The target is a bacterial type II toxin-antitoxin system HicA family toxin.

Target sequence: MRRRHQRTLERMRAVPTPADIRWAEIASLLNALGVVLVERAGSRVQLVKGSDSIVVHKPHPSPETRRETVRDILRFIERIEG

Starting nanobody, numbered sequentially along the chain: QVQLQESGGGLVQAGGSLRLSCAASGNISSIDFIGWYRQAPGKEREFVAGIVNGKPLDADSVKGRFTISRDNAKNTVYLQMNSLKPEDTAVYYCAASLIYEPGFYWGQGTQVTVSS

Computed backbone of the complex, before any changes:
Amino acid sequence: MRRRHQRTLERMRAVPTPADIRWAEIASLLNALGVVLVERAGSRVQLVKGSDSIVVHKPHPSPETRRETVRDILRFIERIEG
Amino acid sequence: QVQLQESGGGLVQAGGSLRLSCAASGNISSIDFIGWYRQAPGKEREFVAGIVNGKPLDADSVKGRFTISRDNAKNTVYLQMNSLKPEDTAVYYCAASLIYEPGFYWGQGTQVTVSS
Repeated sequence: MRRRHQRTLERMRAVPTPADIRWAEIASLLNALGVVLVERAGSRVQLVKGSDSIVVHKPHPSPETRRETVRDILRFIERIEG
Repeated sequence: QVQLQESGGGLVQAGGSLRLSCAASGNISSIDFIGWYRQAPGKEREFVAGIVNGKPLDADSVKGRFTISRDNAKNTVYLQMNSLKPEDTAVYYCAASLIYEPGFYWGQGTQVTVSS
């Protein structure tokens, strides 16, 4: 995992959860973890790895990811890492 | 290691069809995902369709037009692309991941060009 992805993950873990993490940074991290991102209608994105899947809303029109979404994705990452 | 070899790309008129193939070799017993991404000029690489944990999955942008299938005897995945549009013009990459390993293995890519 590349250094920029480690920084993104550290930012997602910060307390309080940052409000300024850009969706593109999280998407890049998820791709590096082997997570498939499936675009769905209504700004939804399905995250898939193995038998695990969640659906989140990507930000629009602003590039910043809502704190609740960051926490949901972090929980997903922790599940697929075991 | 997993090696992926794409074939079947080319030039086609809008409304036409192409079938892409991806042959997988190497340590293929643990493949959890195998499928297709595409990258158009000036855009980020995006998921198109694939087989995840044995089940087909496609992006909504290609739903109803593209069909993913697998021939397990040949370790080959096919992308049947119908009703092609100029917006489908891209380099198409085969990708695979192993169930307990982060990241993806990638093919070299095959160009698909859809003319109006």

All structures and outcomes here are computed predictions, and none has been tested experimentally.

The first trial makes D32→Q in the binder's CDR1, where D32 hydrogen-bonds to the backbone of target G50. With this mutation, predicted affinity falls below that of the starting design, which remains the current lead. The binder adopts a different pose, with Q32 bonding to the backbone of target G34 and resting against V36. Because the whole pose changes, the loss is hard to assign to one contact.

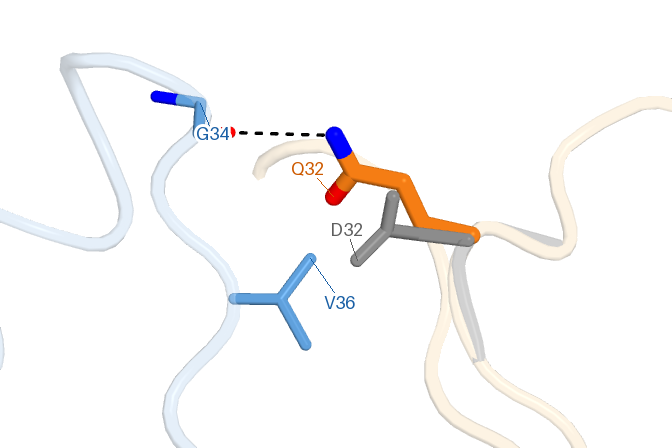
D32→Q near target G34 and V36, with the old binder laid onto the new pose, the old side chain gray, the new one orange and target residues blue. Only one of the repeated predictions is pictured each time, with dashes for its possible hydrogen bonds; the text counts only contacts that most of the models share.

Trial 2 makes S97→N in CDR3, where the serine only grazes target G34 and K49. The prediction is strongly unfavorable. The variant has no reliable pose, so there are no contacts to explain the loss.

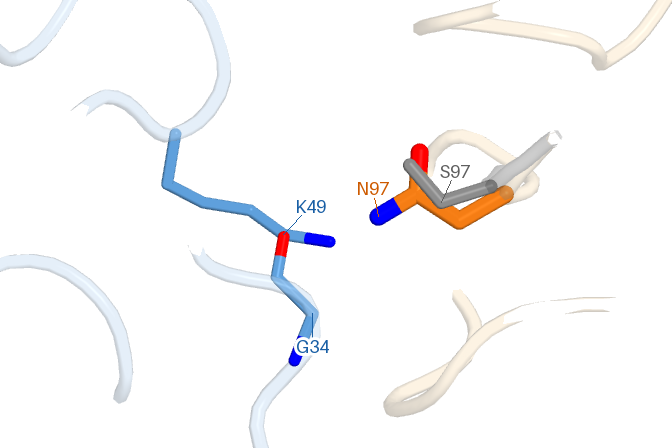
S97→N near target G34 and K49, with the variant laid onto the earlier design's pose.

Trial 3 makes I99→R, replacing a CDR3 residue that lightly brushes target K49. This is likely an improvement, and the variant becomes the current lead. R99 itself makes no consistent contact with the target. However, binder D32 trades its bond to target G50 for a salt bridge with K49, and binder V52 and N53 settle against G50. The benefit may be indirect, arising from how the loops sit.

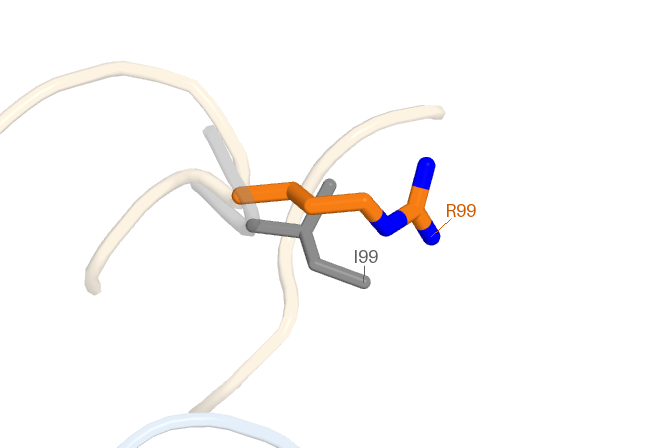
I99→R, with no target residue close enough to be drawn.

Trial 4 makes F104→P in CDR3. The phenylalanine lies across target N31, G34, V35 and V36. The variant's predicted affinity comes out behind the current lead's. Proline keeps only a faint touch on N31, while binder D60 loses its backbone bond to target E39 and binder P102 leaves target L33. The small ring probably cannot cover the surface that the aromatic one does.

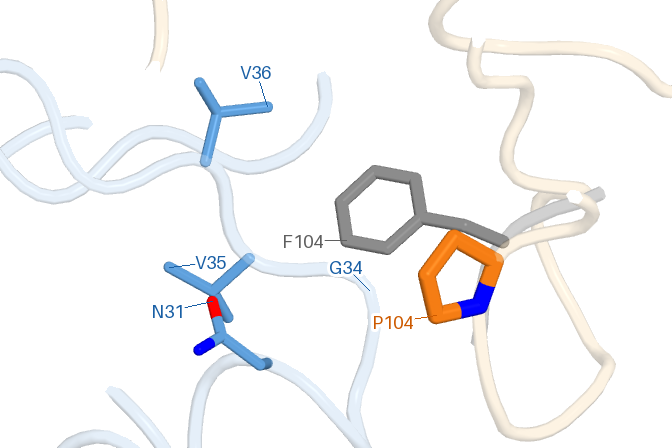
F104→P beside target N31, G34, V35 and V36.

Trial 5 replaces the same ring, on the same four target residues, through F104→N. With it in place, the target is predicted to be engaged far worse than by the current lead. Asparagine just reaches target N31 and G34, and binder V52 loses target G50. Both replacements suggest that this patch needs a broad, nonpolar side chain.

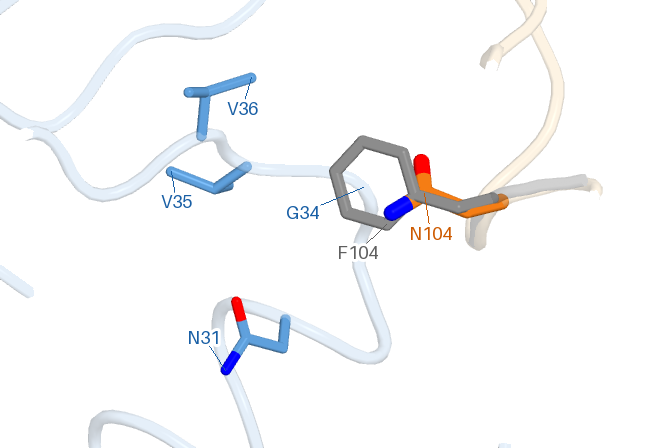
F104→N beside target N31, G34, V35 and V36.

Trial 6 makes P102→A in CDR3, where the proline sits against target L33. Predicted binding is about unchanged, so the current lead stays. Alanine keeps the L33 contact, which suggests that the proline's rigidity is dispensable.

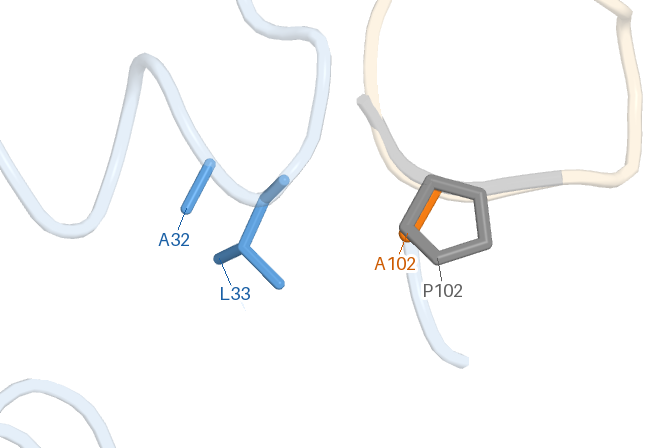
P102→A beside target A32 and L33.

Trial 7 makes N53→D in CDR2, where the asparagine rests on target G50. Should the binder carry it, affinity is expected to fall sharply. No dependable pose emerges. The two side chains are similar in shape, so the added charge or the lost hydrogen-bond donor may be responsible, but no contacts can confirm this.

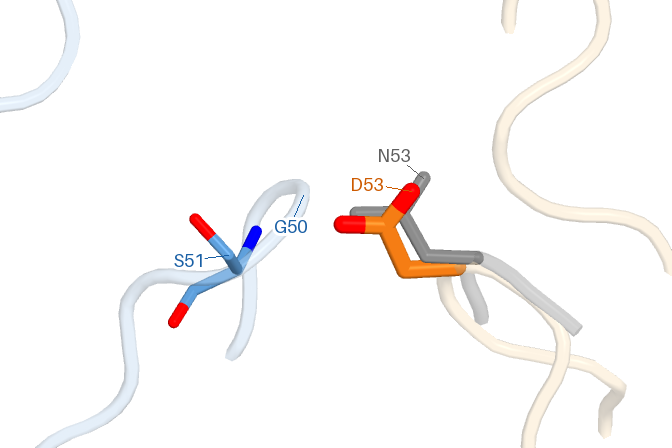
N53→D near target G50 and S51, with the variant laid onto the earlier design's pose.

Trial 8 returns to the proline on target L33 with P102→W. The prediction shows essentially no effect, and the current lead stays. Tryptophan keeps L33 and also reaches target E81. There appears to be room here, but bulk alone earns nothing.

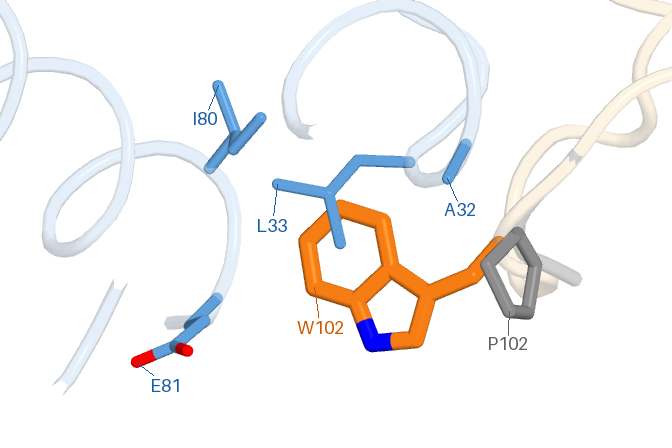
P102→W among target A32, L33, I80 and E81.

Trial 9 makes F33→I in CDR1, where the ring leans on target V36. This is likely a setback. Isoleucine still meets V36, but binder V52 loses target V48 and G50, and binder D32 returns from target K49 to the G50 backbone. The larger ring may help position its neighbors as well as making its own contact.

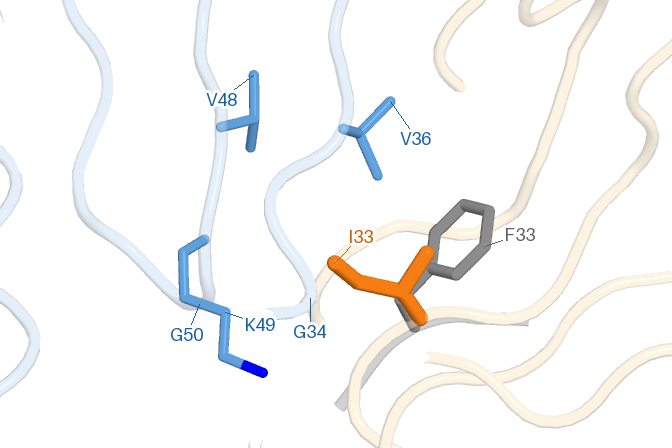
F33→I near target G34, V36, V48, K49 and G50.

Trial 10 makes S97→G, removing the side chain that skims target G34 and K49. Computed affinity comes out about even, and the current lead is kept. Glycine has no lasting target contact, and the salt bridge from binder D32 to target K49 disappears. Neither the serine nor that bridge seems essential.

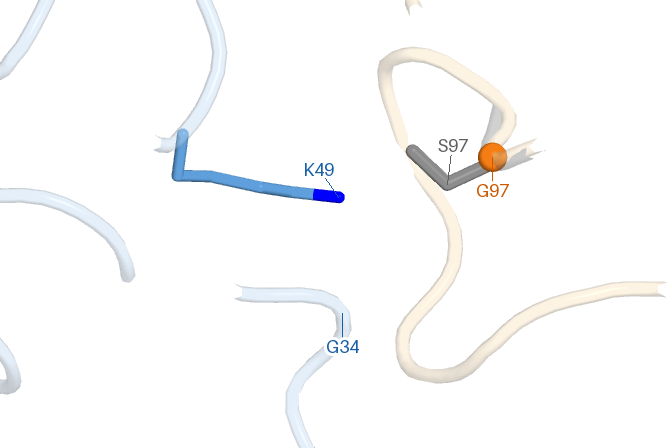
S97→G near target G34 and K49.

Trial 11 makes P102→R, again at the proline touching target L33. The target is now predicted to be engaged better, and this variant, carrying I99→R/P102→R, becomes the current lead. Arginine keeps L33, adds contact with target M1 and forms a salt bridge with target E81, although binder D32 loses its bridge to K49. The long stem suits the nonpolar residues, while the charged tip pairs with the acid. Since tryptophan reaches E81 without benefit, the charge probably matters.

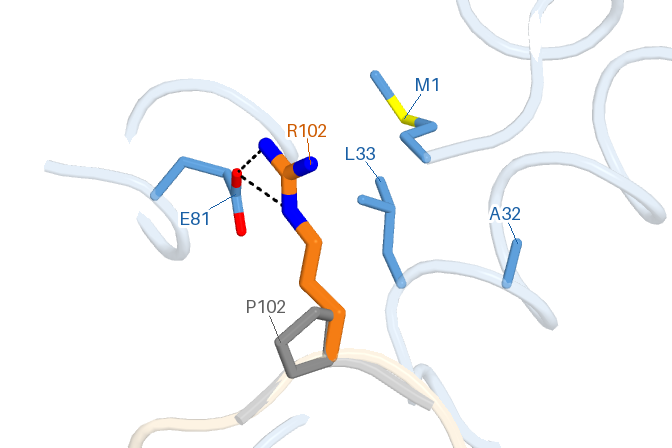
P102→R among target M1, A32, L33 and E81.

Trial 12 makes R102→S, shortening the side chain that spans target M1, L33 and E81. Relative to the current lead, predicted binding deteriorates. Serine retains only L33, consistent with the longer reach and salt bridge being useful.

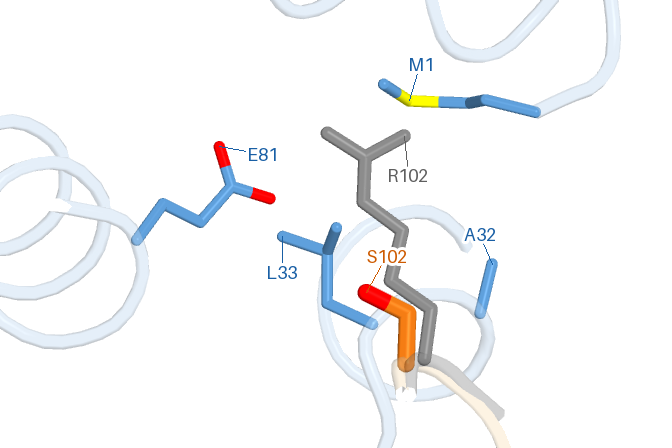
R102→S among target M1, A32, L33 and E81.

Trial 13 makes L57→P in CDR2, where the leucine nestles against target V38 and V48. With this mutation, predicted affinity drops steeply. Proline holds no stable contact with the target. Binder D58 also loses its backbone bond to target R40, and binder D60 loses both its backbone bond to E39 and its close fit against R40. Proline probably removes a hydrophobic anchor and distorts the neighboring backbone.

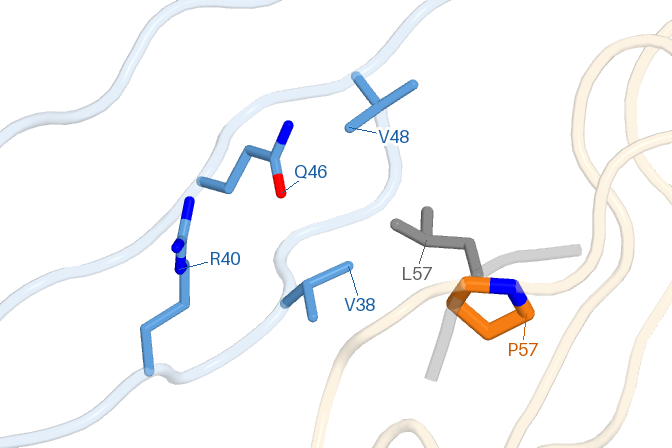
L57→P near target V38, R40, Q46 and V48.

Trial 14 repeats S97→N, now on the lead with both arginines, where the serine still grazes target G34 and K49. The prediction shows little effect, and the current lead stays. Asparagine makes the same light contacts, and binder D32 regains its bond to the target G50 backbone. The contrast with trial 2 suggests that the arginines make the binder more tolerant, though the contacts do not show how. An outcome can depend on the sequence that receives the mutation.

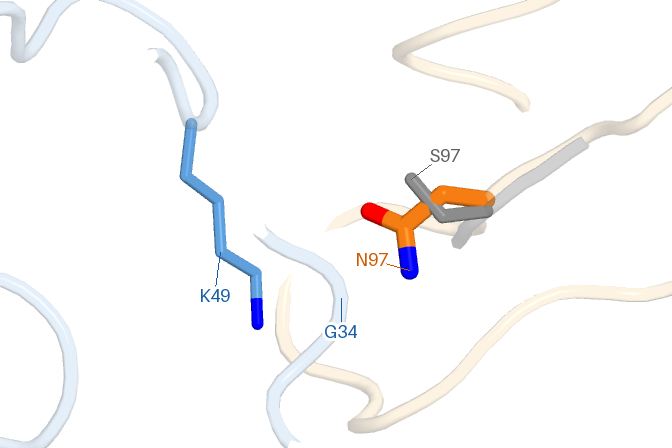
S97→N near target G34 and K49.

Trial 15 makes L57→K, replacing the leucine on target V38 and V48. This is likely a major setback. Lysine loses the valine contacts and brings a positive charge close to target R40. Repulsion may add to the cost, but lysine and proline share the loss of the hydrophobic fit.

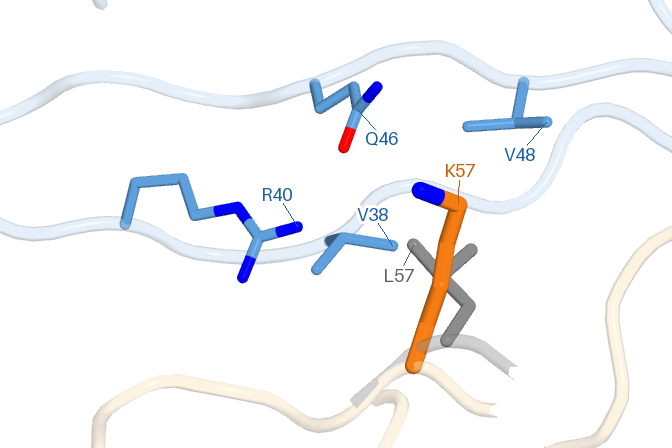
L57→K near target V38, R40, Q46 and V48.

Trial 16 makes R102→Q, at the arginine that touches target M1 and L33 and pairs with E81. Predicted affinity comes out far behind the current lead's. Glutamine keeps L33 and hydrogen-bonds to E81 but loses M1. Binder G103 gains a backbone bond to target L33, while binder L57 loses target V48. A neutral hydrogen bond seems a poor substitute for the salt bridge, although the contacts do not clearly explain why glutamine fares worse than serine.

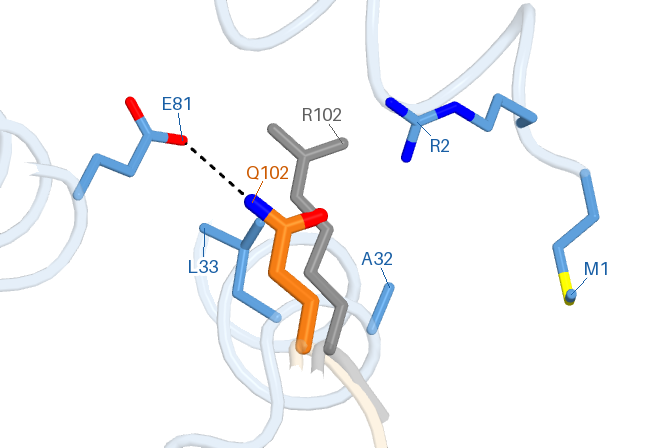
R102→Q among target M1, R2, A32, L33 and E81.

The best design overall carries I99→R/P102→R. It is predicted to bind far better than the starting nanobody, with a confidently modelled interface.

Final sequence: QVQLQESGGGLVQAGGSLRLSCAASGNISSIDFIGWYRQAPGKEREFVAGIVNGKPLDADSVKGRFTISRDNAKNTVYLQMNSLKPEDTAVYYCAASLRYERGFYWGQGTQVTVSS

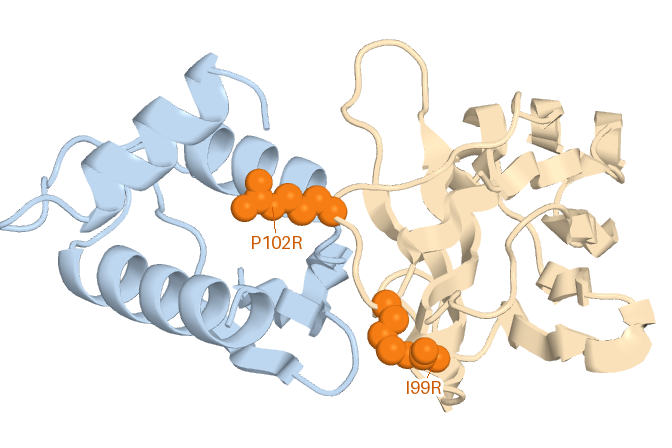
The final complex, with the target pale blue, the binder pale orange and the side chains that differ from the start shown as orange spheres.

Against this target, the predictions favor nonpolar cover for the strand residues V36, V38 and V48. The binder supplies it with aromatic rings at F33 and F104 and a leucine at 57, supported by F47 and V52, which are never varied. At binder position 102, they favor a long, positive side chain that passes target L33 to pair with E81. Arginine at binder position 99 also helps, apparently indirectly.

Polar contacts, none tested by direct mutation, complete the modelled interface. Binder D60 forms a salt bridge with target R40 and bonds to the backbones of E39 and A41, while binder D58, E101 and G103 use their own backbones to hold target R40, K49 and A32, respectively.

The predictions argue against smaller side chains at binder positions 33 and 104, proline or positive charge at 57, aspartate at 53, glutamine at 32 and neutral replacements for R102. Binder position 97 gains nothing from the changes tried, and tolerates asparagine only in the design with both arginines.